Shaping an antibody interface against UPF0147 protein JJE19_06225

The surface this antibody covers on UPF0147 protein JJE19_06225 is mostly helical. Two stretches far apart in sequence, together with a short piece of loop, present methionine, leucine and tryptophan side chains among charged and polar neighbours. Every structure and binding effect described here is computed, and none has been measured.

Target sequence: MKVADKEEIVKKCTEMLEELMGDITVPRNIRRSTSAVKNKLLNGDDPLAVRVATVISDLDELTANPNVPSHTRALVWSIVSQLETIAVDE

Starting antibody Fv: VH: EVQLVQSGAEVKKPGSSVKVSCKASGGTSNIYVISWVRQAPGQGLEWMGGIFIILGTPNYAQKFQGRVTITADESTSTAYMELSSLRSEDTAVYYCARSDFGHIFLLGSWGQGTLVTVSS VL: NFMLTQPHSVSESPGKTVTISCTRSSGSIGSVDVYWYQQRPGSAPTTVIYRNTNRPSGVPDRFSGSIDSSSNSASLTISGLKTEDEADYYCQSDLDKGIILVFGGGTKLTVL

A model of the two together, with the target as the first chain:
């Protein structure tokens, strides 16, 4: 996978995370967790693959929370699916 | 506000394929799903599949897996549904419908419908 | 996967109340959200209830949605029936498996 393809995936996932952060139908604690996830994805000293693996782990933990609405869980799963394509390419 | 405009009616022979387009306009977000829903004459609504426009990855109803292909062109905000190996039972009105972010399971806006007639 | 079952038809007089059921075949109705659509002949469906109980702007408050865990069903209730309510009504939910949707079979409401 080319570097430009990985950057495009990160950009699209970031756009989805930003929409979750601003969606008032999403519980506030969940919006905070997505904000932290976005920051780890964009603003770390670790290599991209390491940051992606950490973010996938955090998002998986988020989907296990029974207080997460079903529509939010579906969006998070879509994000994880995209990020996994980067993690596997390592 | 949100508008979905579909391609025109089609008459097809059995065994052929049809490709219907759905152009979305309006709305405040690029995070949305286009679903395809069909309705045979006198029958109920049947969800065929959908696609996240931004991701380009489709989901299909089990009944249509292998016969339906749903694609998207994000740059033109257009989704496409192609149904292959057409039979007379595929005669129906085909709708596209849009689900916005925050209500991803709600078919909140609908296209005008596209009649596909399959006859010999 | 599961199915949503609706009565084929219901009828009632103007001014009265009708309830249309939507029964989930397996698993709990409470684990998904239910959406309701009205379709008049020759037209695309329009939303009357979303996420079990909510009305979109412009939908009269005589339309209401509910969930009954004991019968594993959702219901659309229309009070003060008007002749303009004569239409087909569909319930819909997700399959709790990503973005995969399912419709009920539909109910024809006749207002006599």
């Amino acid at each position: 996978m080319k570097v430009a393809d990985k950057e495009e995936i990160v950009k699209k996932c970031t756009e989805m995370l930003e929409e979750l952060m601003g969606d008032i139908t999403v519980p506030r604690n969940i919006r905070r967790s997505t904000s932290a996830v976005k920051n780890k994805l964009l603003n770390g000293d670790d290599p991209l693959a390491v940051r992606v693996a950490t973010v996938i782990s955090d998002l998986d933990e988020l989907t296990a929370n029974p207080n997460v609405p079903s529509h939010t869980r579906a969006l998070v799963w879509s994000i994880v699916s995209q990020l996994e394509t980067i993690a596997v390419d390592e | 506000e949100v508008q979905l405009v579909q391609s025109g009616a089609e008459v097809k022979k059995p065994g052929s394929s049809v490709k219907v387009s759905c152009k979305a306009s309006g709305g405040t977000s690029n995070i949305y799903v286009i679903s395809w829903v069909r309705q045979a004459p006198g029958q109920g609504l049947e969800w065929m599949g959908g696609i996240f426009i931004i991701l380009g990855t489709p989901n299909y109803a089990q009944k249509f897996q292998g016969r339906v292909t749903i694609t998207a062109d994000e740059s033109t905000s257009t989704a496409y549904m192609e149904l292959s190996s057409l039979r007379s039972e595929d005669t129906a009105v085909y709708y596209c419908a849009r689900s916005d972010f925050g209500h991803i399971f709600l078919l909140g806006s609908w296209g005008q419908g596209t009649l596909v007639t399959v006859s010999s | 996967n599961f199915m949503l079952t609706q009565p084929h038809s219901v009828s009632e007089s103007p001014g009265k109340t009708v309830t249309i059921s939507c029964t989930r075949s397996s698993g709990s109705i409470g684990s998904v959200d239910v959406y309701w659509y009205q379709q008049r002949p020759g037209s695309a469906p329009t939303t009357v209830i979303y996420r079990n109980t909510n009305r979109p702007s412009g939908v009269p408050d005589r339309f209401s949605g509910s969930i009954d865990s004991s019968s594993n069903s959702a219901s659309l209730t229309i009070s003060g029936l008007k002749t303009e309510d004569e239409a087909d009504y569909y319930c819909q939910s997700d399959l709790d498996k990503g973005i995969i949707l399912v419709f009920g079979g539909g109910t024809k409401l006749t207002v006599l």

HC and LC mark the binder's heavy and light variable domains, and residues without either prefix belong to the target. Numbering runs sequentially along each chain, not by an antibody scheme. Each round makes one edit to the current lead, the best design so far, beginning with the starting Fv.

Round 1 tries LC R51N in CDR-L2, where the arginine only grazes target T25 and H71. Would you class this variant as affinity-enhancing, affinity-reducing or neutral?

Prediction: Affinity-reducing, so the starting design stays. The asparagine cannot be placed reliably, which leaves the cause uncertain, though arginine's reach or positive charge may matter.

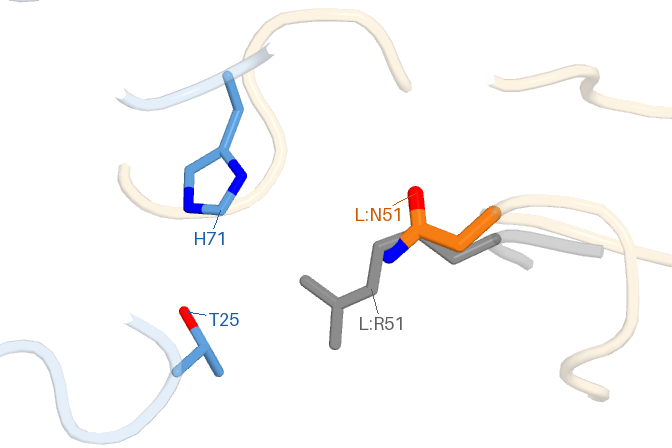
LC R51N beside T25 and H71, with the old side chain gray, the new one orange and target residues blue. The close-ups each come from a single predicted structure, whose polar contacts are dashed; some don't hold up in repeat predictions, and the text doesn't count them.

Round 2 makes LC D94E in CDR-L3, where the aspartate has no lasting contact with the target. What is the binding outcome?

Prediction: An improvement, and LC D94E joins the current lead. The glutamate forms a hydrogen bond to target S70. Its extra methylene probably brings the same acidic group within reach of a partner.

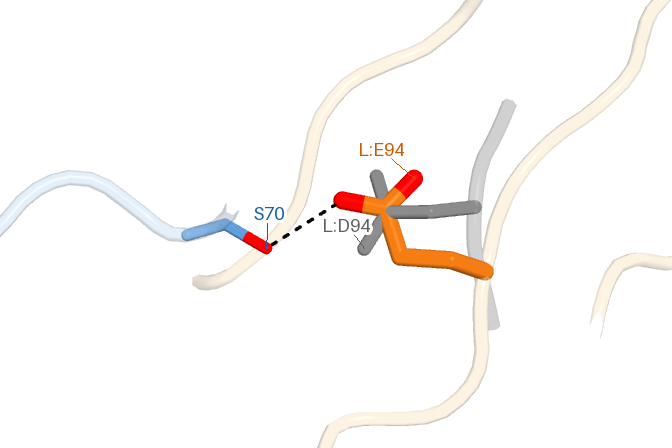
LC D94E shown with target S70.

Round 3 tries LC D96E in the same loop, where the aspartate brushes target R73 and W77. Would this variant lose its grip?

Prediction: No, its grip stays about the same, and the edit is not kept. The glutamate brushes only W77, while HC G102 gains a backbone hydrogen bond to target H71. The added length seems to find no useful partner here.

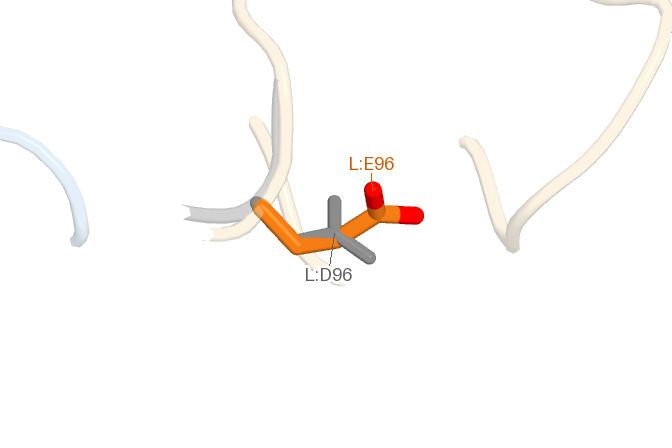
LC D96E, with no target residue near enough to be drawn.

Round 4 makes LC K97I in CDR-L3, replacing a lysine that rests against target W77. Is the variant better, worse or the same as the current lead for binding?

Prediction: Far worse, so the lysine stays. Isoleucine keeps no stable contact with the target. Lysine can lay a long, flexible chain and a positive charge against an aromatic ring, a combination that a shorter, branched hydrocarbon probably cannot replace.

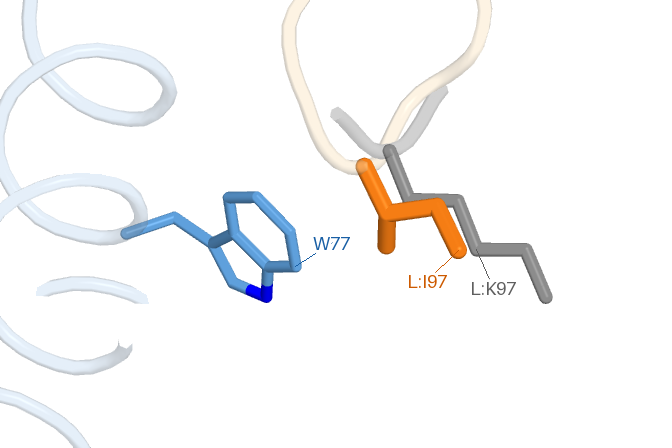
LC K97I shown with target W77.

Round 5 tries HC I54W in CDR-H2. The isoleucine lies against target K12 and E15, with a backbone hydrogen bond to K12. Would the edit strengthen the binder's grip?

Prediction: No, binding stays roughly where it was, and the current lead stands. Tryptophan keeps those contacts and adds target M16, but HC N30 loses a hydrogen bond to E15. The gain from the bulky ring may be offset by disturbance nearby.

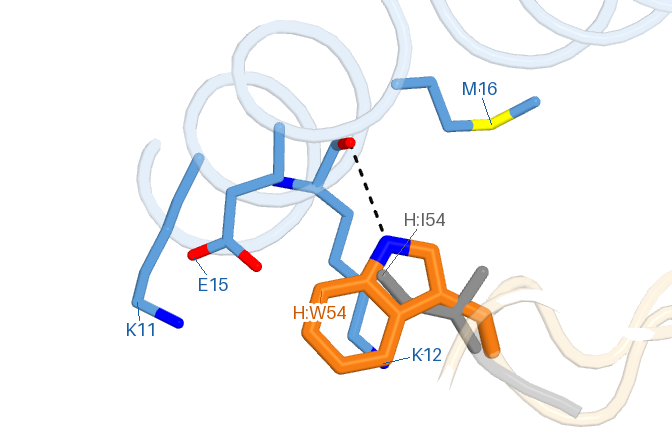
HC I54W among target K11, K12, E15 and M16.

Round 6 makes HC F105N in CDR-H3, where the phenylalanine covers target S70, H71 and A74. Will the binder engage the target more strongly?

Prediction: No, less strongly, and the edit is dropped. Asparagine only skims S70 and A74, and the bond from HC N30 to target E15 is lost. A small polar side chain apparently cannot fill the space the ring occupies.

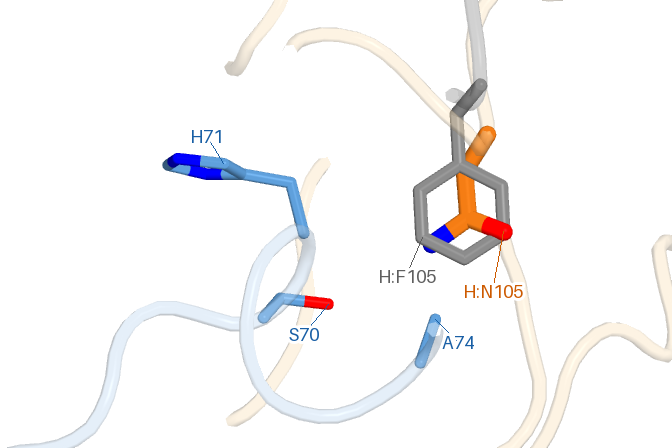
HC F105N beside target S70, H71 and A74.

Round 7 tries HC F105Q, replacing the same ring over target S70, H71 and A74 with a longer amide. Is this affinity-enhancing, affinity-reducing or neutral?

Prediction: Affinity-reducing, so phenylalanine remains. Glutamine sits against H71 alone, and a new contact between LC I99 and target W77 does not compensate. Together, the two amides suggest that this patch prefers a broad nonpolar face.

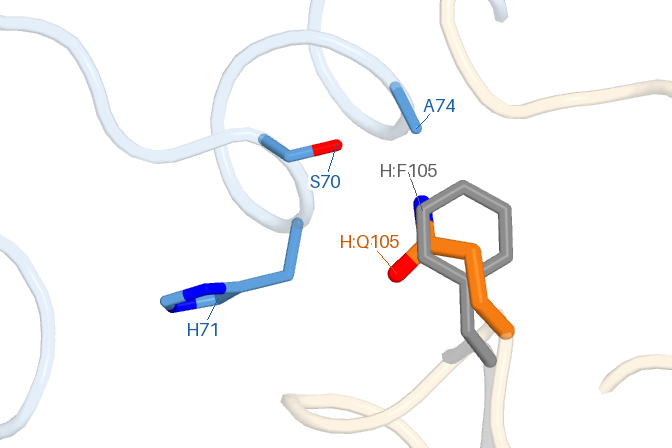
HC F105Q beside target S70, H71 and A74.

Round 8 makes LC K97S, again changing the lysine that lies on target W77. What happens to binding?

Prediction: A large reduction, and the edit is set aside. Serine still contacts W77, and LC D33 gains a hydrogen bond to target S70, so the contacts do not explain the loss. Serine and isoleucine both lack lysine's length and charge, and either property may be what counts.

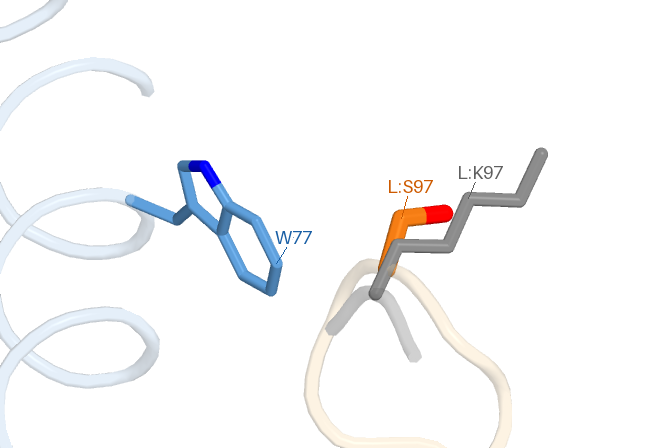
LC K97S shown with target W77.

Round 9 tries HC S29D in CDR-H1, where the serine lightly touches target E19. Would this variant lose its grip?

Prediction: Yes, its grip loosens, and the serine stays. Aspartate places a negative charge close to that of E19, making repulsion the likely cause. Even a marginal position can become costly when it carries a mismatched charge.

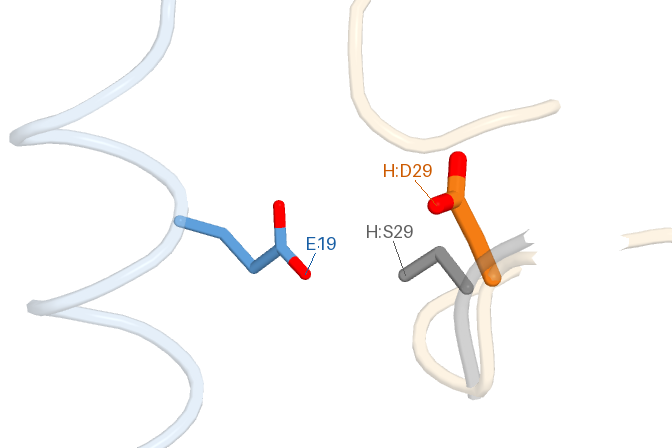
HC S29D next to target E19.

Round 10 makes HC I54G, removing the side chain that meets target K12 and E15. Does the variant bind better than, worse than or the same as the current lead?

Prediction: Far worse, and it is discarded. Glycine retains only the backbone bond to K12. HC N30 loses its bond to E15 and HC I31 its contact with target E19, while new contacts elsewhere with target M16, A74 and H71 do not make up the difference. A side chain here probably both covers the helix and supports neighbouring CDR-H1.

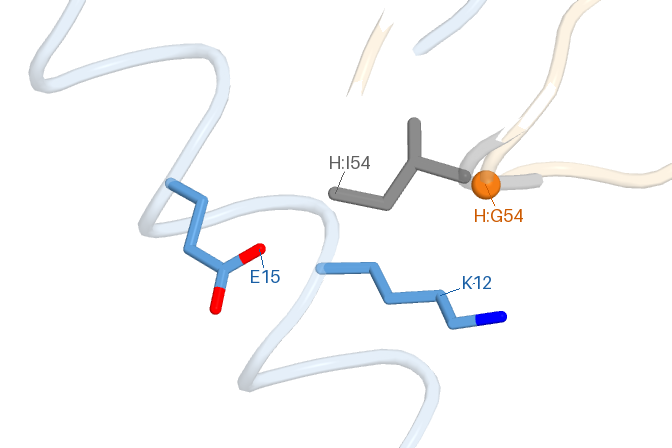
HC I54G beside target K12 and E15.

Round 11 applies LC R51N to the current lead, which now carries LC E94 and in which the arginine has no persistent target contact. Would the edit strengthen the grip in this setting?

Prediction: No, it weakens the grip, and arginine is retained. Asparagine has no persistent contact either, so direct contacts offer no explanation. With the same result in two backgrounds, an effect on charge balance or loop shape is plausible.

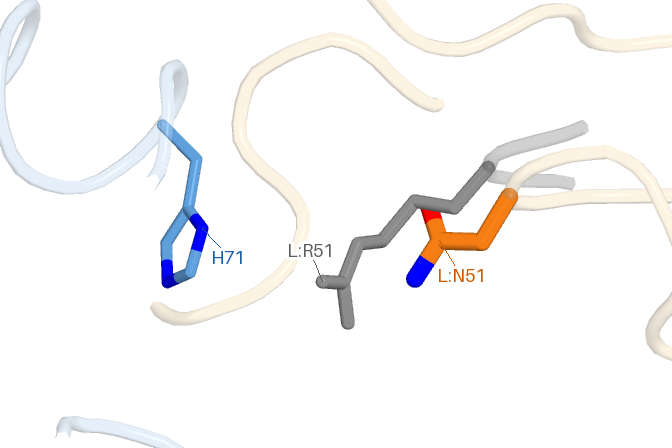
LC R51N shown with target H71.

Round 12 tries HC G102R in CDR-H3, where the glycine makes faint contact with target D23 and H71. Will the binder engage the target more strongly?

Prediction: Yes, more strongly, and HC G102R is carried forward with LC D94E. The arginine hydrogen-bonds to the backbone of target G22, lies against D23 and makes a backbone hydrogen bond to H71. LC R51 also settles against H71. A long, positive side chain likely suits this spot because it reaches the target loop in an acidic neighbourhood.

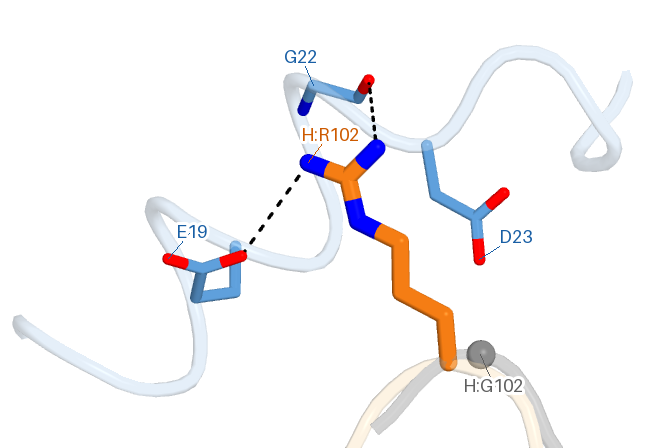
HC G102R among target E19, G22 and D23.

Round 13 makes HC I104L in CDR-H3, where the isoleucine nestles against target H71 and L75. Would you call this affinity-enhancing, affinity-reducing or neutral?

Prediction: Affinity-reducing, so isoleucine stays. Leucine keeps L75 but trades H71 for target A74, while HC F105 picks up target S70. The two side chains are isomers, so the position of the branch probably decides the fit.

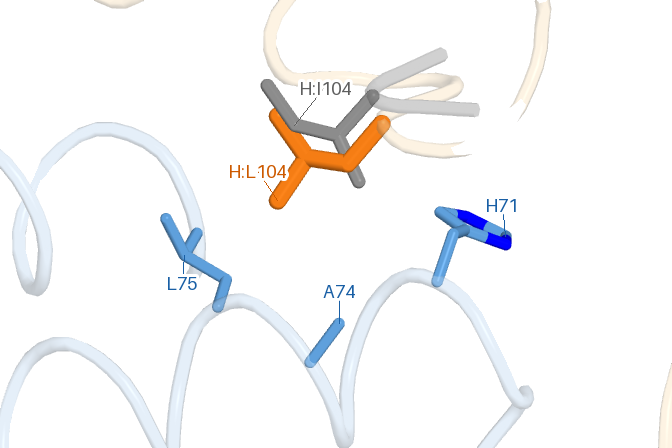
HC I104L beside target H71, A74 and L75.

Round 14 tries HC S29G, removing the serine side chain at the fringe of target E19. What is the binding outcome?

Prediction: No meaningful shift, and the current lead is unchanged. Glycine makes no lasting target contact. Read alongside HC S29D, this suggests that serine contributes little and that the aspartate's cost comes from its charge.

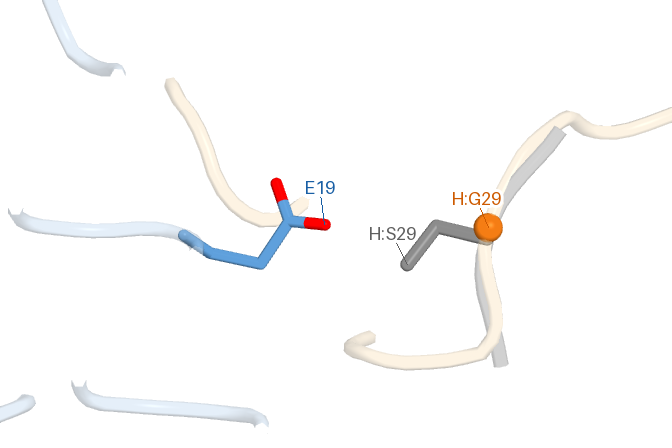
HC S29G next to target E19.

Round 15 makes HC I54F, placing a single aromatic ring where isoleucine meets target K12 and E15. Would this variant lose its grip?

Prediction: No, its grip tightens, and HC I54F enters the current lead. Phenylalanine keeps both contacts and the backbone bond to K12, and extends to target M16. Tryptophan reaches the same residues with no net gain, so touching M16 is not enough. The smaller ring may fit with less disturbance, although the two are tested in different leads.

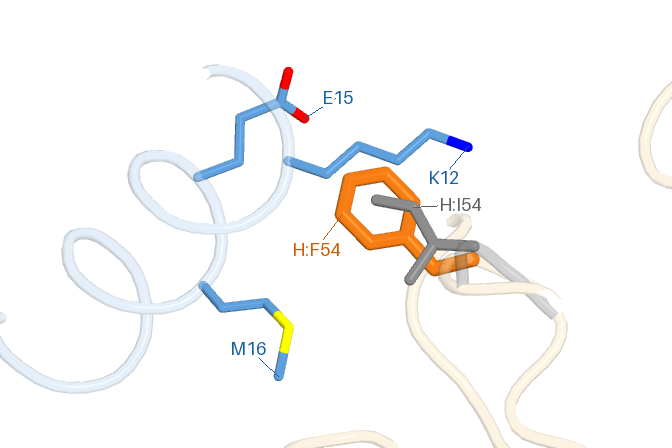
HC I54F among target K12, E15 and M16.

Round 16 tries HC F101P in CDR-H3, where the phenylalanine spans target M16, E19, L20 and L75. Is binding better, worse or the same compared with the current lead?

Prediction: Worse, and the edit is not kept. Proline contacts only E19, and gains elsewhere with target E15, S70 and H71 do not rescue it. Uncovering three hydrophobic residues is the likely cost, and proline may also constrain the loop.

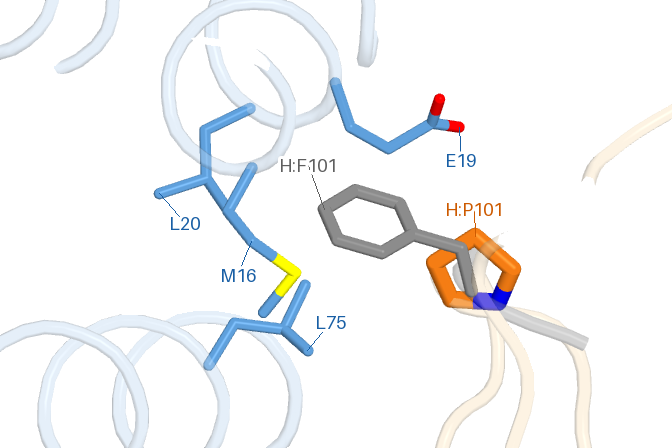
HC F101P among target M16, E19, L20 and L75.

Round 17 makes LC V32Q in CDR-L1, where the valine sits against target S70. Would the edit strengthen the binder's grip?

Prediction: No, binding stays about level, and valine remains. Glutamine only grazes S70, which suggests that this particular contact contributes little.

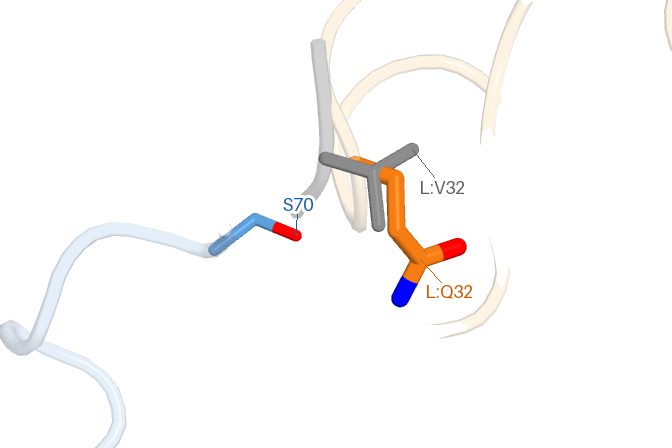
LC V32Q shown with target S70.

The best design overall is the lead from round 15, which combines LC D94E, HC G102R and HC I54F. It is predicted to bind far better than the starting Fv, and its interface is modelled with confidence.

Final design: VH: EVQLVQSGAEVKKPGSSVKVSCKASGGTSNIYVISWVRQAPGQGLEWMGGIFIFLGTPNYAQKFQGRVTITADESTSTAYMELSSLRSEDTAVYYCARSDFRHIFLLGSWGQGTLVTVSS VL: NFMLTQPHSVSESPGKTVTISCTRSSGSIGSVDVYWYQQRPGSAPTTVIYRNTNRPSGVPDRFSGSIDSSSNSASLTISGLKTEDEADYYCQSELDKGIILVFGGGTKLTVL

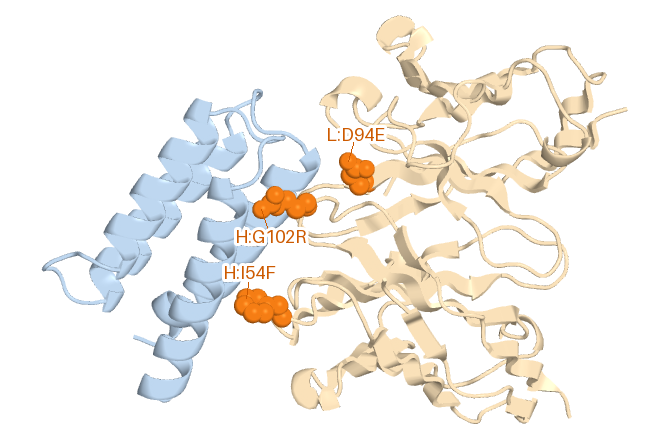
The whole final complex, with the target pale blue, the binder pale orange and the side chains that differ from the start as orange spheres.

For this target, the predictions favor a hydrophobic core supplied by the heavy chain. HC F52 and HC F101 share target M16 and L75, HC L55 meets K12, M16 and Q82, and HC F54 lies over K12, E15 and M16. The branched HC I104 fits against H71 and L75, and the aromatic HC F105 covers H71 and A74.

Around that core, they favor charged side chains that reach a partner. In the final model, HC R102 forms a salt bridge with target E19 and bonds to the backbone of G22, HC E74 pairs with K12, and LC D96 pairs with R73. LC E94 hydrogen-bonds to S70, and LC K97 rests on W77. Arginine is also preferred over asparagine at LC 51, for reasons the contacts leave open.

The predictions argue most strongly against stripping the side chain from HC 54 or replacing LC K97 with isoleucine or serine. They also disfavor amides at HC 105, proline at HC 101, leucine at HC 104 and an acid at HC 29 beside target E19. Added size alone brings no expected benefit: a larger side chain seems to help only where its shape and chemistry match the surface it reaches.